The surface this binder covers is mostly greasy: a run of leucines, isoleucines and prolines along the target's helices and a neighboring loop, with a few charged and polar residues around it. The target is Ropporin-1-like protein from Cnidaria, possibly one domain of it, and the binder is a 73-residue minibinder. Every structure and every binding outcome below is computed, not measured.

Target sequence: MTDFVNYSNHTDIILITTMPNNDPMYSALQINIPPELPEILKQFTKAAIRTQPKDLLQWSAAYFLALSKGERPPVKERLDFQLGQVSEKTLTKEAIIVLHRQLGHKPIVELSKVEEKWNALCLSDEDLKNVLRVGSFAEEFEWLKFLALSCSHVSKSITEALTLICEVITKDLEGGRARIEFETFKYLYKYLAVIDGDIPLSHVTKVLEHLDFDVKQQSGMIAPRNFTSSSCPLLYTEKP
Starting binder: SRARERRLLALQLEYLALPAELFRELDRKLREAAAQPGDEGRRRGYERAERELEEGVLARADRVMDAIQEVLQ

Structure prediction before any mutation:
Amino acid sequence: MTDFVNYSNHTDIILITTMPNNDPMYSALQINIPPELPEILKQFTKAAIRTQPKDLLQWSAAYFLALSKGERPPVKERLDFQLGQVSEKTLTKEAIIVLHRQLGHKPIVELSKVEEKWNALCLSDEDLKNVLRVGSFAEEFEWLKFLALSCSHVSKSITEALTLICEVITKDLEGGRARIEFETFKYLYKYLAVIDGDIPLSHVTKVLEHLDFDVKQQSGMIAPRNFTSSSCPLLYTEKP
Amino acid sequence: SRARERRLLALQLEYLALPAELFRELDRKLREAAAQPGDEGRRRGYERAERELEEGVLARADRVMDAIQEVLQ
């Protein structure tokens, strides 16, 4: 019985320290410890202090998983206490999807509730302030307008923004056509065109008249393939 | 040399233990900083935590790696 106890713990240590030097295996095992570890630990520590995660273990797992995939880890860009409150990450398409799941069940939302969910995702205050400013939103506002401007914020064009809007609010299964009601599309397209300022109402009407045929064939639904088709006029006007 | 090999193994064991020690110290110091009263208290707490970790376990990680590299030369 005493021999078994010695085997489980003491023998392993003794074998490591007393074995002859078998250079290839012993050296390979010892050399496999990454020499970059001190720098990795320093960067991890700085990131943790800047981010101030509520759950360090869960955050640390996400941090190293991102590093292992070569992706950007979930960190703040700047130290909060040097610049006041600094938001942790830039708005993304994925964050917009999460926000819609949390807030999109009501047509009118309170600013305080939007702020609560925004902050829970550790999203940039600058991005929030930008969306609120562009939409001139007050203490209550239409969720779909906020969603549309959020999609516009992360998109390079009104076409990309409306494509993302369809993908976010569609009730189709993942991998489907991302269909939405045409009335919702019209509402948001007109809204975004006004915000853009360079898309005349006459052009918007022309695009919507073109799409009307497809929509009637689709039971009042529209998908990105309808307005990104080469047969559809551009949603925007090109400048000379 | 057998002494060189024992020194290297001891250094590598210390090196492997550092991430766990860092995590425990970081977790403790972040919780302590977050518990400080007021925004200024928390700010100073986080600054102190960073300094103590840099001067402590992180500096030791550098010294252990340097020692490992010296033995391997």
């Amino acid at each position: 019985m005493t021999d078994f106890v010695n085997y489980s713990n003491h023998t392993d240590i003794i074998l490591i320290t007393t074995m002859p030097n078998n250079d290839p295996m012993y050296s390979a095992l010892q050399i496999n410890i990454p020499p970059e570890l001190p720098e990795i630990l320093k960067q991890f520590t700085k990131a943790a202090i800047r981010t101030q995660p509520k759950d360090l273990l869960q955050w640390s797992a996400a941090y190293f998983l991102a590093l292992s995939k070569g992706e950007r880890p979930p960190v703040k860009e700047r130290l909060d206490f040097q610049l006041g409150q600094v938001s942790e990450k830039t708005l993304t398409k994925e964050a917009i999807i999460v926000l819609h799941r949390q807030l999109g069940h009501k047509p009118i939302v309170e600013l305080s509730k939007v702020e609560e969910k925004w902050n829970a995702l550790c999203l940039s205050d600058e991005d929030l302030k930008n969306v609120l400013r562009v939409g001139s939103f007050a203490e209550e506002f239409e969720w779909l307008k906020f969603l549309a401007l959020s999609c516009s914020h992360v998109s390079k064009s009104i076409t990309e923004a409306l494509t993302l809007i369809c993908e976010v609010i569609t009730k189709d299964l993942e991998g489907g056509r991302a269909r939405i009601e045409f009335e919702t599309f019209k509402y948001l397209y007109k809204y975004l065109a006004v915000i853009d300022g360079d898309i005349p109402l006459s052009h918007v009407t022309k695009v919507l008249e073109h799409l009307d045929f497809d929509v009637k064939q689709q039971s009042g639904m529209i998908a990105p393939r309808n307005f990104t088709s080469s047969s559809c006029p551009l949603l925007y006007t090109e400048k000379p | 040399s057998r002494a060189r090999e024992r020194r290297l193994l001891a250094l590598q064991l210390e090196y492997l233990a550092l991430p766990a020690e860092l995590f425990r110290e970081l977790d403790r110091k972040l919780r302590e900083a977050a518990a400080q009263p007021g925004d200024e208290g928390r700010r100073r707490g986080y600054e102190r935590a960073e300094r103590e970790l840099e001067e402590g376990v992180l500096a030791r990680a550098d010294r252990v790696m340097d020692a490992i590299q010296e033995v391997l030369q």

In the starting model, the binder's helix 1 does most of the covering. Its Tyr15 sits against the target's Ile33, Leu37 and Pro38, its Pro19 and Leu22 meet Leu41, and its Leu26 fills a spot between Phe44, Ala48 and Leu56. Helix 2 adds Leu58 against Leu41, Lys42 and Thr45, and Asp62 in a salt bridge with Lys42. Each round makes three changes to the current lead.

## Round 1

The Leu8 to Phe, Leu22 to Ile, Ala61 to Met variant binds the target about equally, probably, so the starting design stays the current lead. Leu8 and Leu22 are on helix 1, Ala61 on helix 2. Leu8 has no steady target contact, and Phe8 only grazes the target's Leu29. Ile22 keeps Leu22's contact with Leu41. Met61 holds Ala61's contact with Pro38 and adds Leu41 and Lys42, but Leu58 loses Leu41 as the binder shifts. My inference is that one greasy contact replaces another, for little net change.

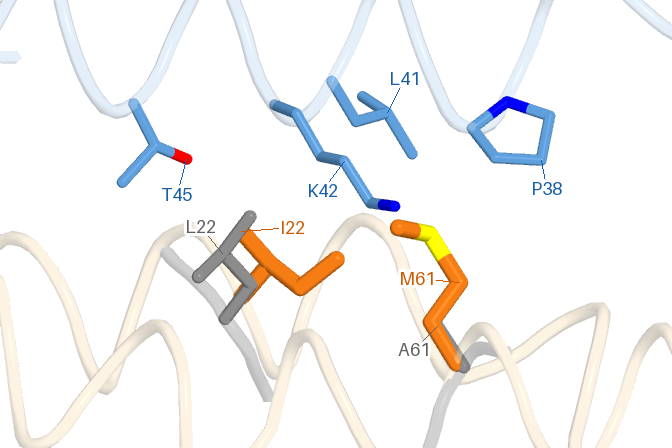
Close-up of Ala61 to Met and Leu22 to Ile near the target's Pro38, Leu41, Lys42 and Thr45, with the old side chains gray, the new ones orange and the target's residues blue. Only one of the repeated predictions is pictured each time, with dashes for its possible hydrogen bonds; the description keeps to bonds found in a majority of the models.

## Round 2

Leu9 to Arg, Leu13 to Ile and Gly38 to Asn, and binding to the target: the predicted direction is upward. All three changes carry forward into a new current lead. On helix 1, Leu9 gives up its contact with the target's Thr17, and Arg9 makes no steady one. Position 13 touches nothing steadily before or after. In the loop between the helices, Gly38 makes no steady contact, while Asn38 packs against Ser157. Next to it, Pro37 gains a backbone hydrogen bond to Ser152 and contact with Ile195. The better-anchored loop may explain the gain, though the changes can't be separated.

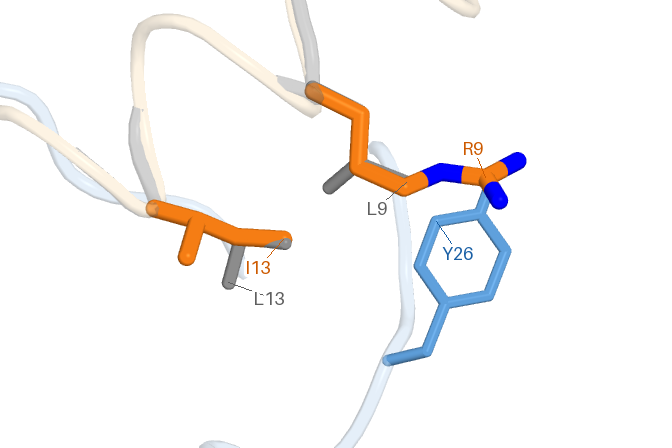
Close-up of Leu9 to Arg and Leu13 to Ile near the target's Tyr26, with the old binder laid onto the new pose.

## Round 3

Pro19 to Leu, Ala20 to Thr and Leu26 to Tyr, all on helix 1, have a predicted consequence for complex formation: a large loss. The current lead stays. Before the change, Pro19 packs against the target's Leu37 and Leu41, Ala20 touches nothing steadily, and Leu26 sits among Phe44, Thr45, Ala48 and Leu56. The model finds no placement it trusts for the variant, so there are no new contacts to read. Tyr is bulkier and more polar than Leu, which probably suits that greasy spot poorly.

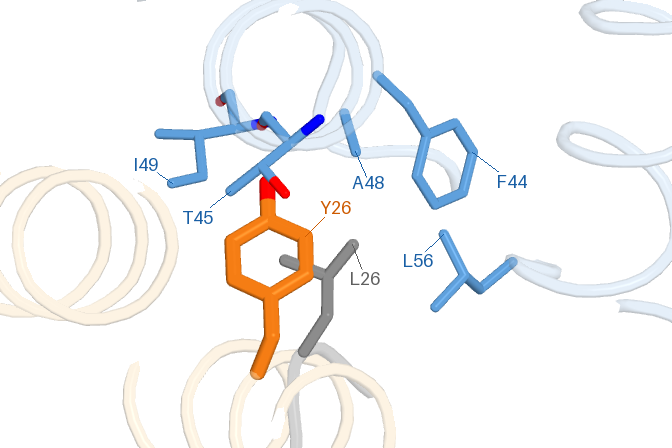
Close-up of Leu26 to Tyr near the target's Phe44, Thr45, Ala48, Ile49 and Leu56, with the variant laid onto the earlier pose.

## Round 4

With Gln12 to Leu and Ala20 to His on helix 1 and Arg48 to His on helix 2, the variant is expected to associate far less readily than the current lead, which stays. Gln12 packs against the target's Ile33, Ala20 has no steady contact, and Arg48 forms a salt bridge with Asp198. Again no reliable pose comes out. The likeliest cost is at position 48, since His carries a positive charge less dependably than Arg, but the round doesn't isolate it.

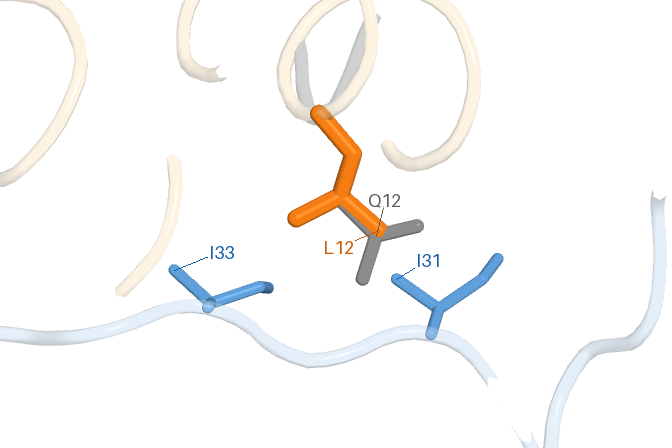
Close-up of Gln12 to Leu near the target's Ile31 and Ile33, with the variant laid onto the earlier pose.

## Round 5

The Leu26 to Arg, Glu40 to Met, Ala61 to Val variant binds the target far worse, probably, and the current lead stays. Leu26 is the helix 1 residue among Phe44, Thr45, Ala48 and Leu56. On helix 2, Glu40 just grazes the target's Lys156 and Ala61 packs against Pro38. The variant's pose can't be trusted, so its contacts are unknown. A charged Arg in Leu26's greasy surroundings is a plausible cause.

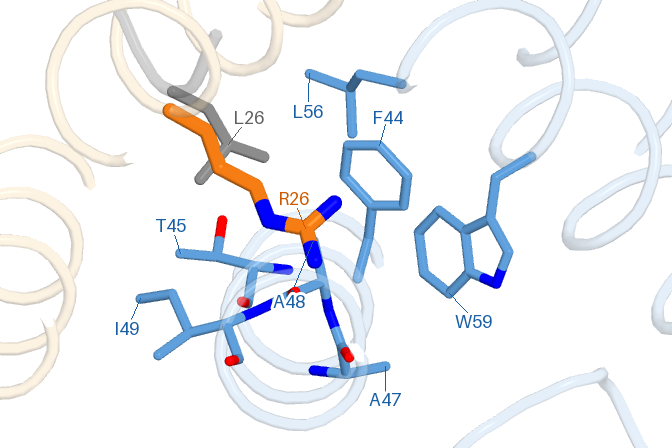
Close-up of Leu26 to Arg near the target's Phe44, Thr45, Ala47, Ala48, Ile49, Leu56 and Trp59, with the variant laid onto the earlier pose.

## Round 6

Tyr15 to Phe, Phe23 to Leu and Glu40 to Arg, and binding to the target: the predicted direction is flat. The current lead stays. On helix 1, Phe15 keeps Tyr15's contacts with Ile33, Leu37 and Pro38 but loses Pro34 and the side chain's hydrogen bond to that residue's backbone. Leu23 keeps Leu56, drops Thr17 and Leu57, and picks up Phe44. On helix 2, Arg40 trades a light touch on Lys156 for light touches on Asn119 and Asp125. Pro37 also loses its bond to Ser152. Since all three new side chains find partners, the losses may simply be offset.

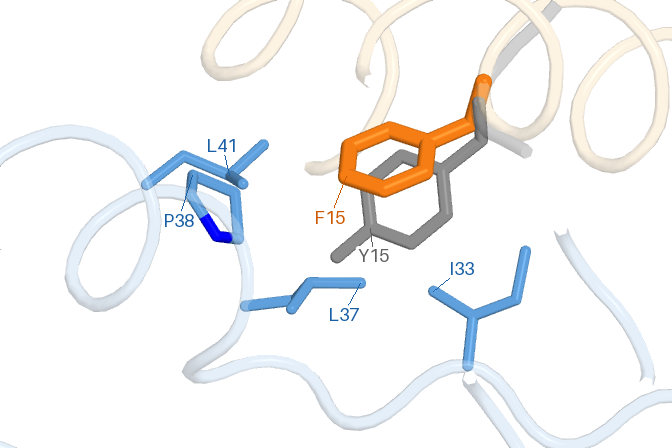
Close-up of Tyr15 to Phe near the target's Ile33, Leu37, Pro38 and Leu41, with the old binder laid onto the new pose.

## Round 7

Phe23 to Met and Ala35 to Gln on helix 1, with Met65 to Ile on helix 2, have a predicted consequence for complex formation: a loss. The current lead stays. Met23 keeps Phe23's contacts with Thr17, Leu56 and Leu57 and adds Phe44 and Ser60. Gln35 packs against Arg133, where Ala35 only brushes Arg133 and Val134. Ile65 swaps the target's Ile33 for Pro35, and the binder's Ile68 loses Ile33 too. On paper that is close to an even trade, so the contacts don't explain the loss.

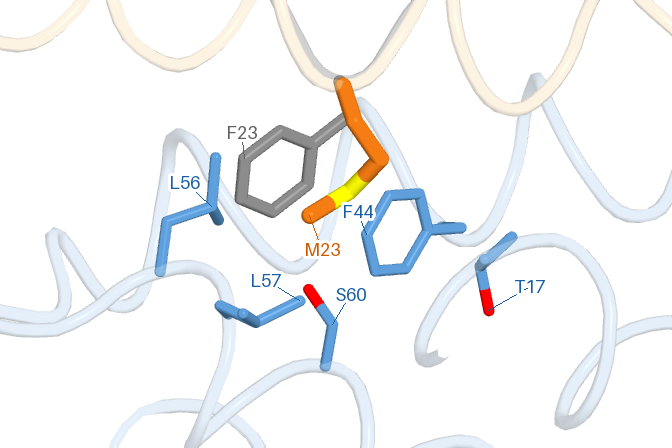
Close-up of Phe23 to Met near the target's Thr17, Phe44, Leu56, Leu57 and Ser60.

## Round 8

With Leu26 to Val and Leu30 to Tyr on helix 1 and Asp39 to Ser at the start of helix 2, the variant is modelled to associate far less readily than the current lead, which stays. Leu26 has its usual four neighbors, Leu30 packs against Ile49 and Leu56, and Asp39 shares a backbone-to-backbone hydrogen bond with Ser155. No dependable pose emerges. Val is smaller than Leu and probably fills the spot at 26 less well, while Tyr30 brings a polar group to a greasy contact; either could contribute.

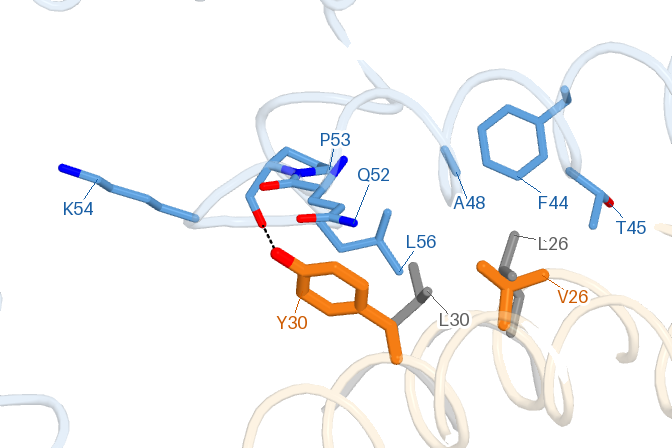
Close-up of Leu26 to Val and Leu30 to Tyr near the target's Phe44, Thr45, Ala48, Gln52, Pro53, Lys54 and Leu56.

## Round 9

The Leu16 to Asn, Leu26 to Val, Arg42 to Gln variant binds the target worse, probably, and the current lead stays. This time the pose is readable. Val26, on helix 1, keeps only Leu56 and lets go of Phe44, Thr45 and Ala48. Leu16 loses its light touches on Ile16 and Pro34, and helix 2's Arg42 loses its own on His153. Pro37 also drops Ser152 and Ile195. The shorter Val side chain likely accounts for some of this, but it isn't tested alone.

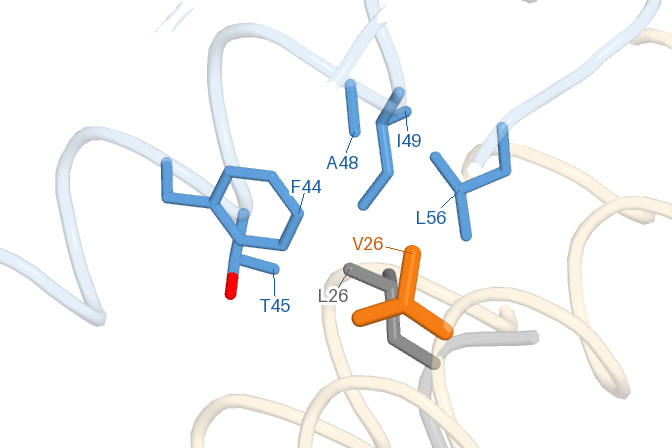
Close-up of Leu26 to Val near the target's Phe44, Thr45, Ala48, Ile49 and Leu56.

## Round 10

Pro19 to Leu, Leu26 to Met and Arg42 to Glu, and binding to the target: the predicted direction is steeply downward. The current lead stays. On helix 1, Leu19 keeps Leu41 but loses Leu37, and Met26 keeps Phe44, Thr45 and Leu56 but loses Ala48. Glu42, on helix 2, loses Arg42's faint touch on His153. Tyr15 also gives up its hydrogen bond to the backbone of Pro34. Much of the greasy contact survives, so the contacts only partly account for so large a drop.

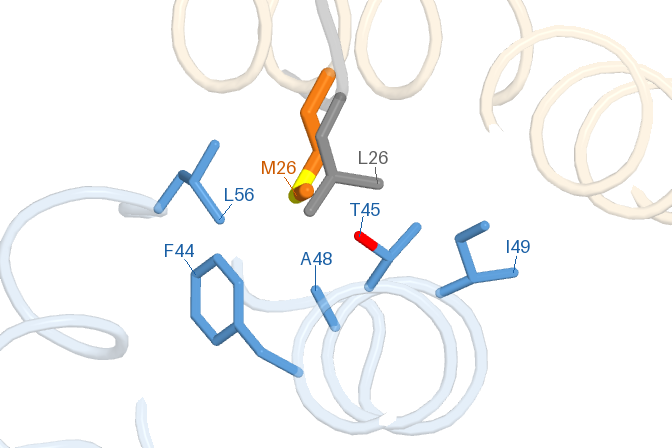
Close-up of Leu26 to Met near the target's Phe44, Thr45, Ala48, Ile49 and Leu56.

## Round 11

Pro19 to Val on helix 1, with Asp39 to Lys and Tyr46 to Leu on helix 2, have a predicted consequence for complex formation: a gain. All three carry forward into a new current lead. Val19 only skims Leu41, where Pro19 packs against Leu37 and Leu41. Lys39 loses the backbone bond to Ser155 and lightly touches His153, Ser155 and Lys156. Leu46 keeps Tyr46's contact with Gln52 and swaps Leu79 for Ile49. Elsewhere, Tyr15 gains Leu41 and Leu16 gains Ile33. Leu46 meeting Ile49 is a good greasy match and may help, but the credit belongs to the trio.

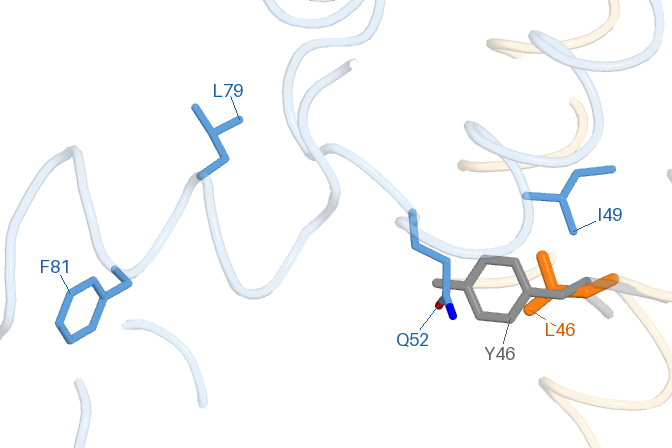
Close-up of Tyr46 to Leu near the target's Ile49, Gln52, Leu79 and Phe81.

## Round 12

With Phe23 to Asn and Arg24 to Tyr on helix 1 and Asn38 to Ser in the loop, the variant is predicted to associate far less readily than the current lead, which stays. Phe23 packs against Thr17, Phe44 and Ser60; Asn23 merely skims Phe44 and Leu56. Position 24 has no steady contact either way. Asn38 holds Ser157 and Ser152, with a backbone hydrogen bond to the latter, and Ser38 holds neither. Small, polar Asn is probably a poor stand-in for Phe beside Phe44, and the loop loses its grip as well.

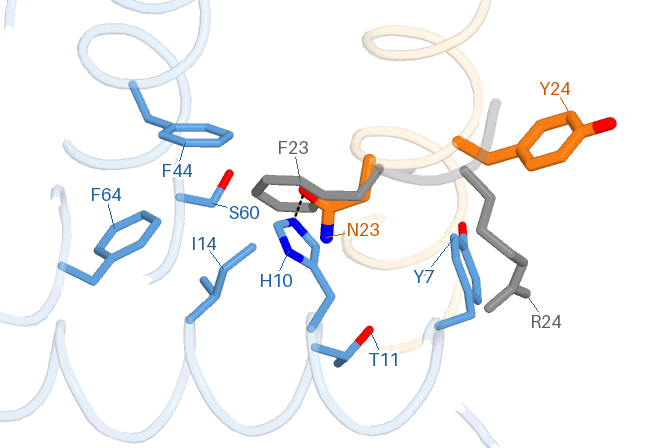
Close-up of Phe23 to Asn and Arg24 to Tyr near the target's Tyr7, His10, Thr11, Ile14, Phe44, Ser60 and Phe64.

## Round 13

The Leu22 to Lys, Leu26 to Ile, Arg44 to Asn variant binds the target far worse, probably, and the current lead stays. On helix 1, Leu22 packs against Leu41 and Leu26 against its usual four. On helix 2, Arg44 forms salt bridges with Asp196 and Asp198. The model can't place the variant with confidence. Lys22 puts a charge against a leucine, and Asn44 can't replace a salt bridge, so both are reasonable suspects.

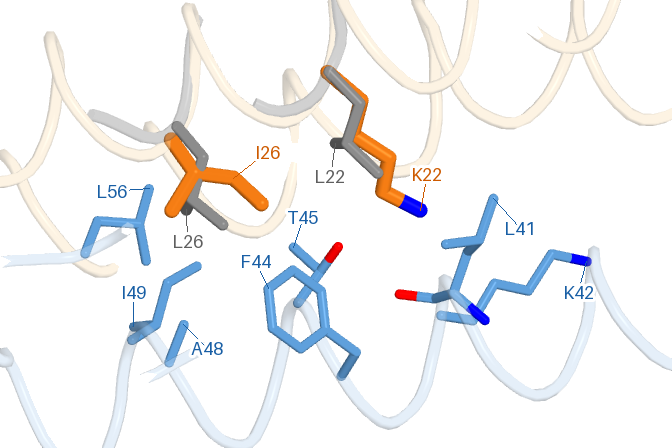
Close-up of Leu26 to Ile and Leu22 to Lys near the target's Leu41, Lys42, Phe44, Thr45, Ala48, Ile49 and Leu56, with the variant laid onto the earlier pose.

## Round 14

Leu22 to Asp, Ala35 to Glu and Arg48 to Glu, and binding to the target: the predicted direction is steeply downward. The current lead stays. Leu22 meets Leu41, Ala35 at the end of helix 1 brushes Val134 and Ile195, and helix 2's Arg48 pairs with Asp198. The variant yields no pose worth reading. All three changes add negative charge, and Glu48 would face Asp198 with like charge, which probably hurts.

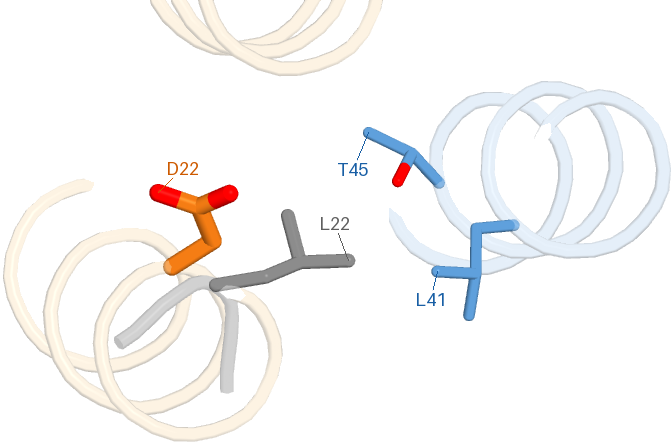
Close-up of Leu22 to Asp near the target's Leu41 and Thr45, with the variant laid onto the earlier pose.

## Round 15

Phe23 to Tyr and Leu26 to Glu on helix 1, with Gly41 to Leu on helix 2, have a predicted consequence for complex formation: a large loss. The current lead stays. Phe23 packs against Thr17, Phe44 and Ser60, Leu26 has its four neighbors, and Gly41 lightly touches Asp196. The variant's pose is too uncertain to give contacts. A negative charge at 26, among mostly greasy residues, is the likeliest problem.

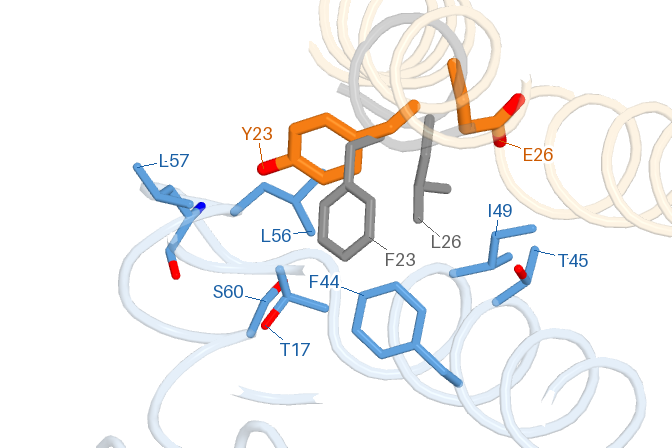
Close-up of Phe23 to Tyr and Leu26 to Glu near the target's Thr17, Phe44, Thr45, Ile49, Leu56, Leu57 and Ser60, with the variant laid onto the earlier pose.

## Round 16

With Gln12 to Trp and Arg24 to Gln on helix 1 and Pro37 to Gln in the loop, the variant is expected to associate less readily than the current lead, which stays. Trp12 keeps Ile33 and trades Ile31 for Leu37. Position 24 still touches nothing steadily. Pro37 has backbone hydrogen bonds with Ser152 and His153 and packs against Ile195 and Asp196; Gln37 loses all of it. Tyr15 also loses Ile33 and Pro38. The lost loop contacts probably matter, though large Trp12 may disturb its surroundings too.

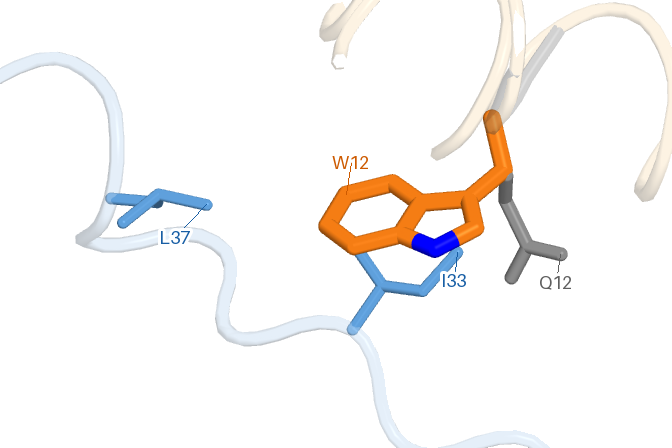
Close-up of Gln12 to Trp near the target's Ile33 and Leu37, with the old binder laid onto the new pose.

## Round 17

The Leu16 to Ser, Ala35 to Ser, Asp62 to His variant binds the target worse, probably, and the current lead stays. On helix 1, Leu16 packs against Ile16, Ile31 and Ile33, while Ser16 only grazes Thr17. Ser35 brushes Arg133 and Val134, much as Ala35 brushes its neighbors. On helix 2, Asp62 loses its salt bridge with Lys42, and His62 just touches Pro38. A small polar residue among isoleucines and a lost charge pair both fit the drop.

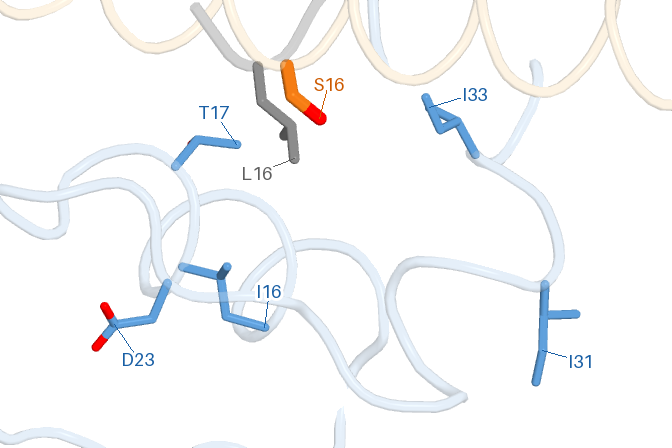
Close-up of Leu16 to Ser near the target's Ile16, Thr17, Asp23, Ile31 and Ile33.

## Where it ends up

The best design overall is the round 11 lead, which carries the changes from rounds 2 and 11. It is predicted to bind far better than the starting design, and its modelled interface is confident.

Final binder: SRARERRLRALQIEYLALVAELFRELDRKLREAAAQPNKEGRRRGLERAERELEEGVLARADRVMDAIQEVLQ

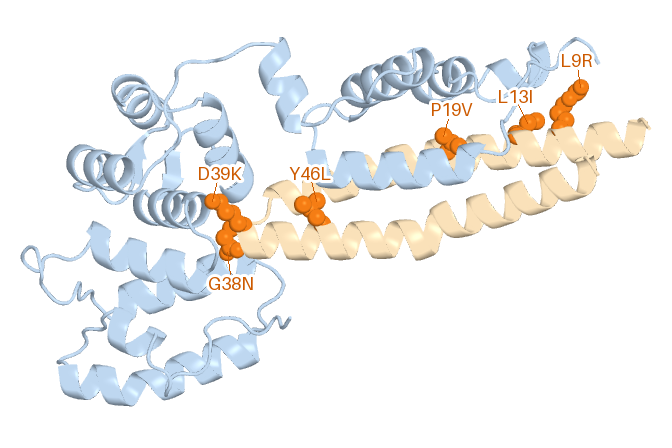
The whole final complex, with the target pale blue, the binder pale orange and the side chains that differ from the start shown as orange spheres.

## What this target wants from a binder

The predictions favor a greasy face on helix 1. Position 26 is the clearest case: Tyr, Arg, Val, Met, Ile and Glu all come with a loss, usually a large one, so keep Leu against Phe44, Thr45, Ala48 and Leu56. Other changes are always present, so the size of its own effect stays open. Position 22 wants a greasy side chain against Leu41: Ile comes through level, while Lys and Asp appear in large losses. Position 16 favors Leu among the isoleucines over Asn or Ser. Position 15 tolerates Phe in place of Tyr. Position 23 is subtler: Leu holds level, but Met, Tyr and Asn sit in losing sets, so greasiness alone doesn't settle it.

On helix 2, the predictions favor keeping Arg44 and Arg48 opposite Asp196 and Asp198, and Asp62 opposite Lys42. Avoid neutral or acidic replacements for those arginines. Leu46 is a sensible choice beside Ile49 and Gln52, with the caveat that it arrives alongside Val19 and Lys39.

In the loop, keep Pro37 and Asn38, which hold Ser152, His153, Ser157 and Ile195. That advice is softer, because round 6 loses the Pro37 bond to Ser152 and still holds level. Above all, avoid putting charge or extra polarity into the greasy stretch between Leu41 and Leu56.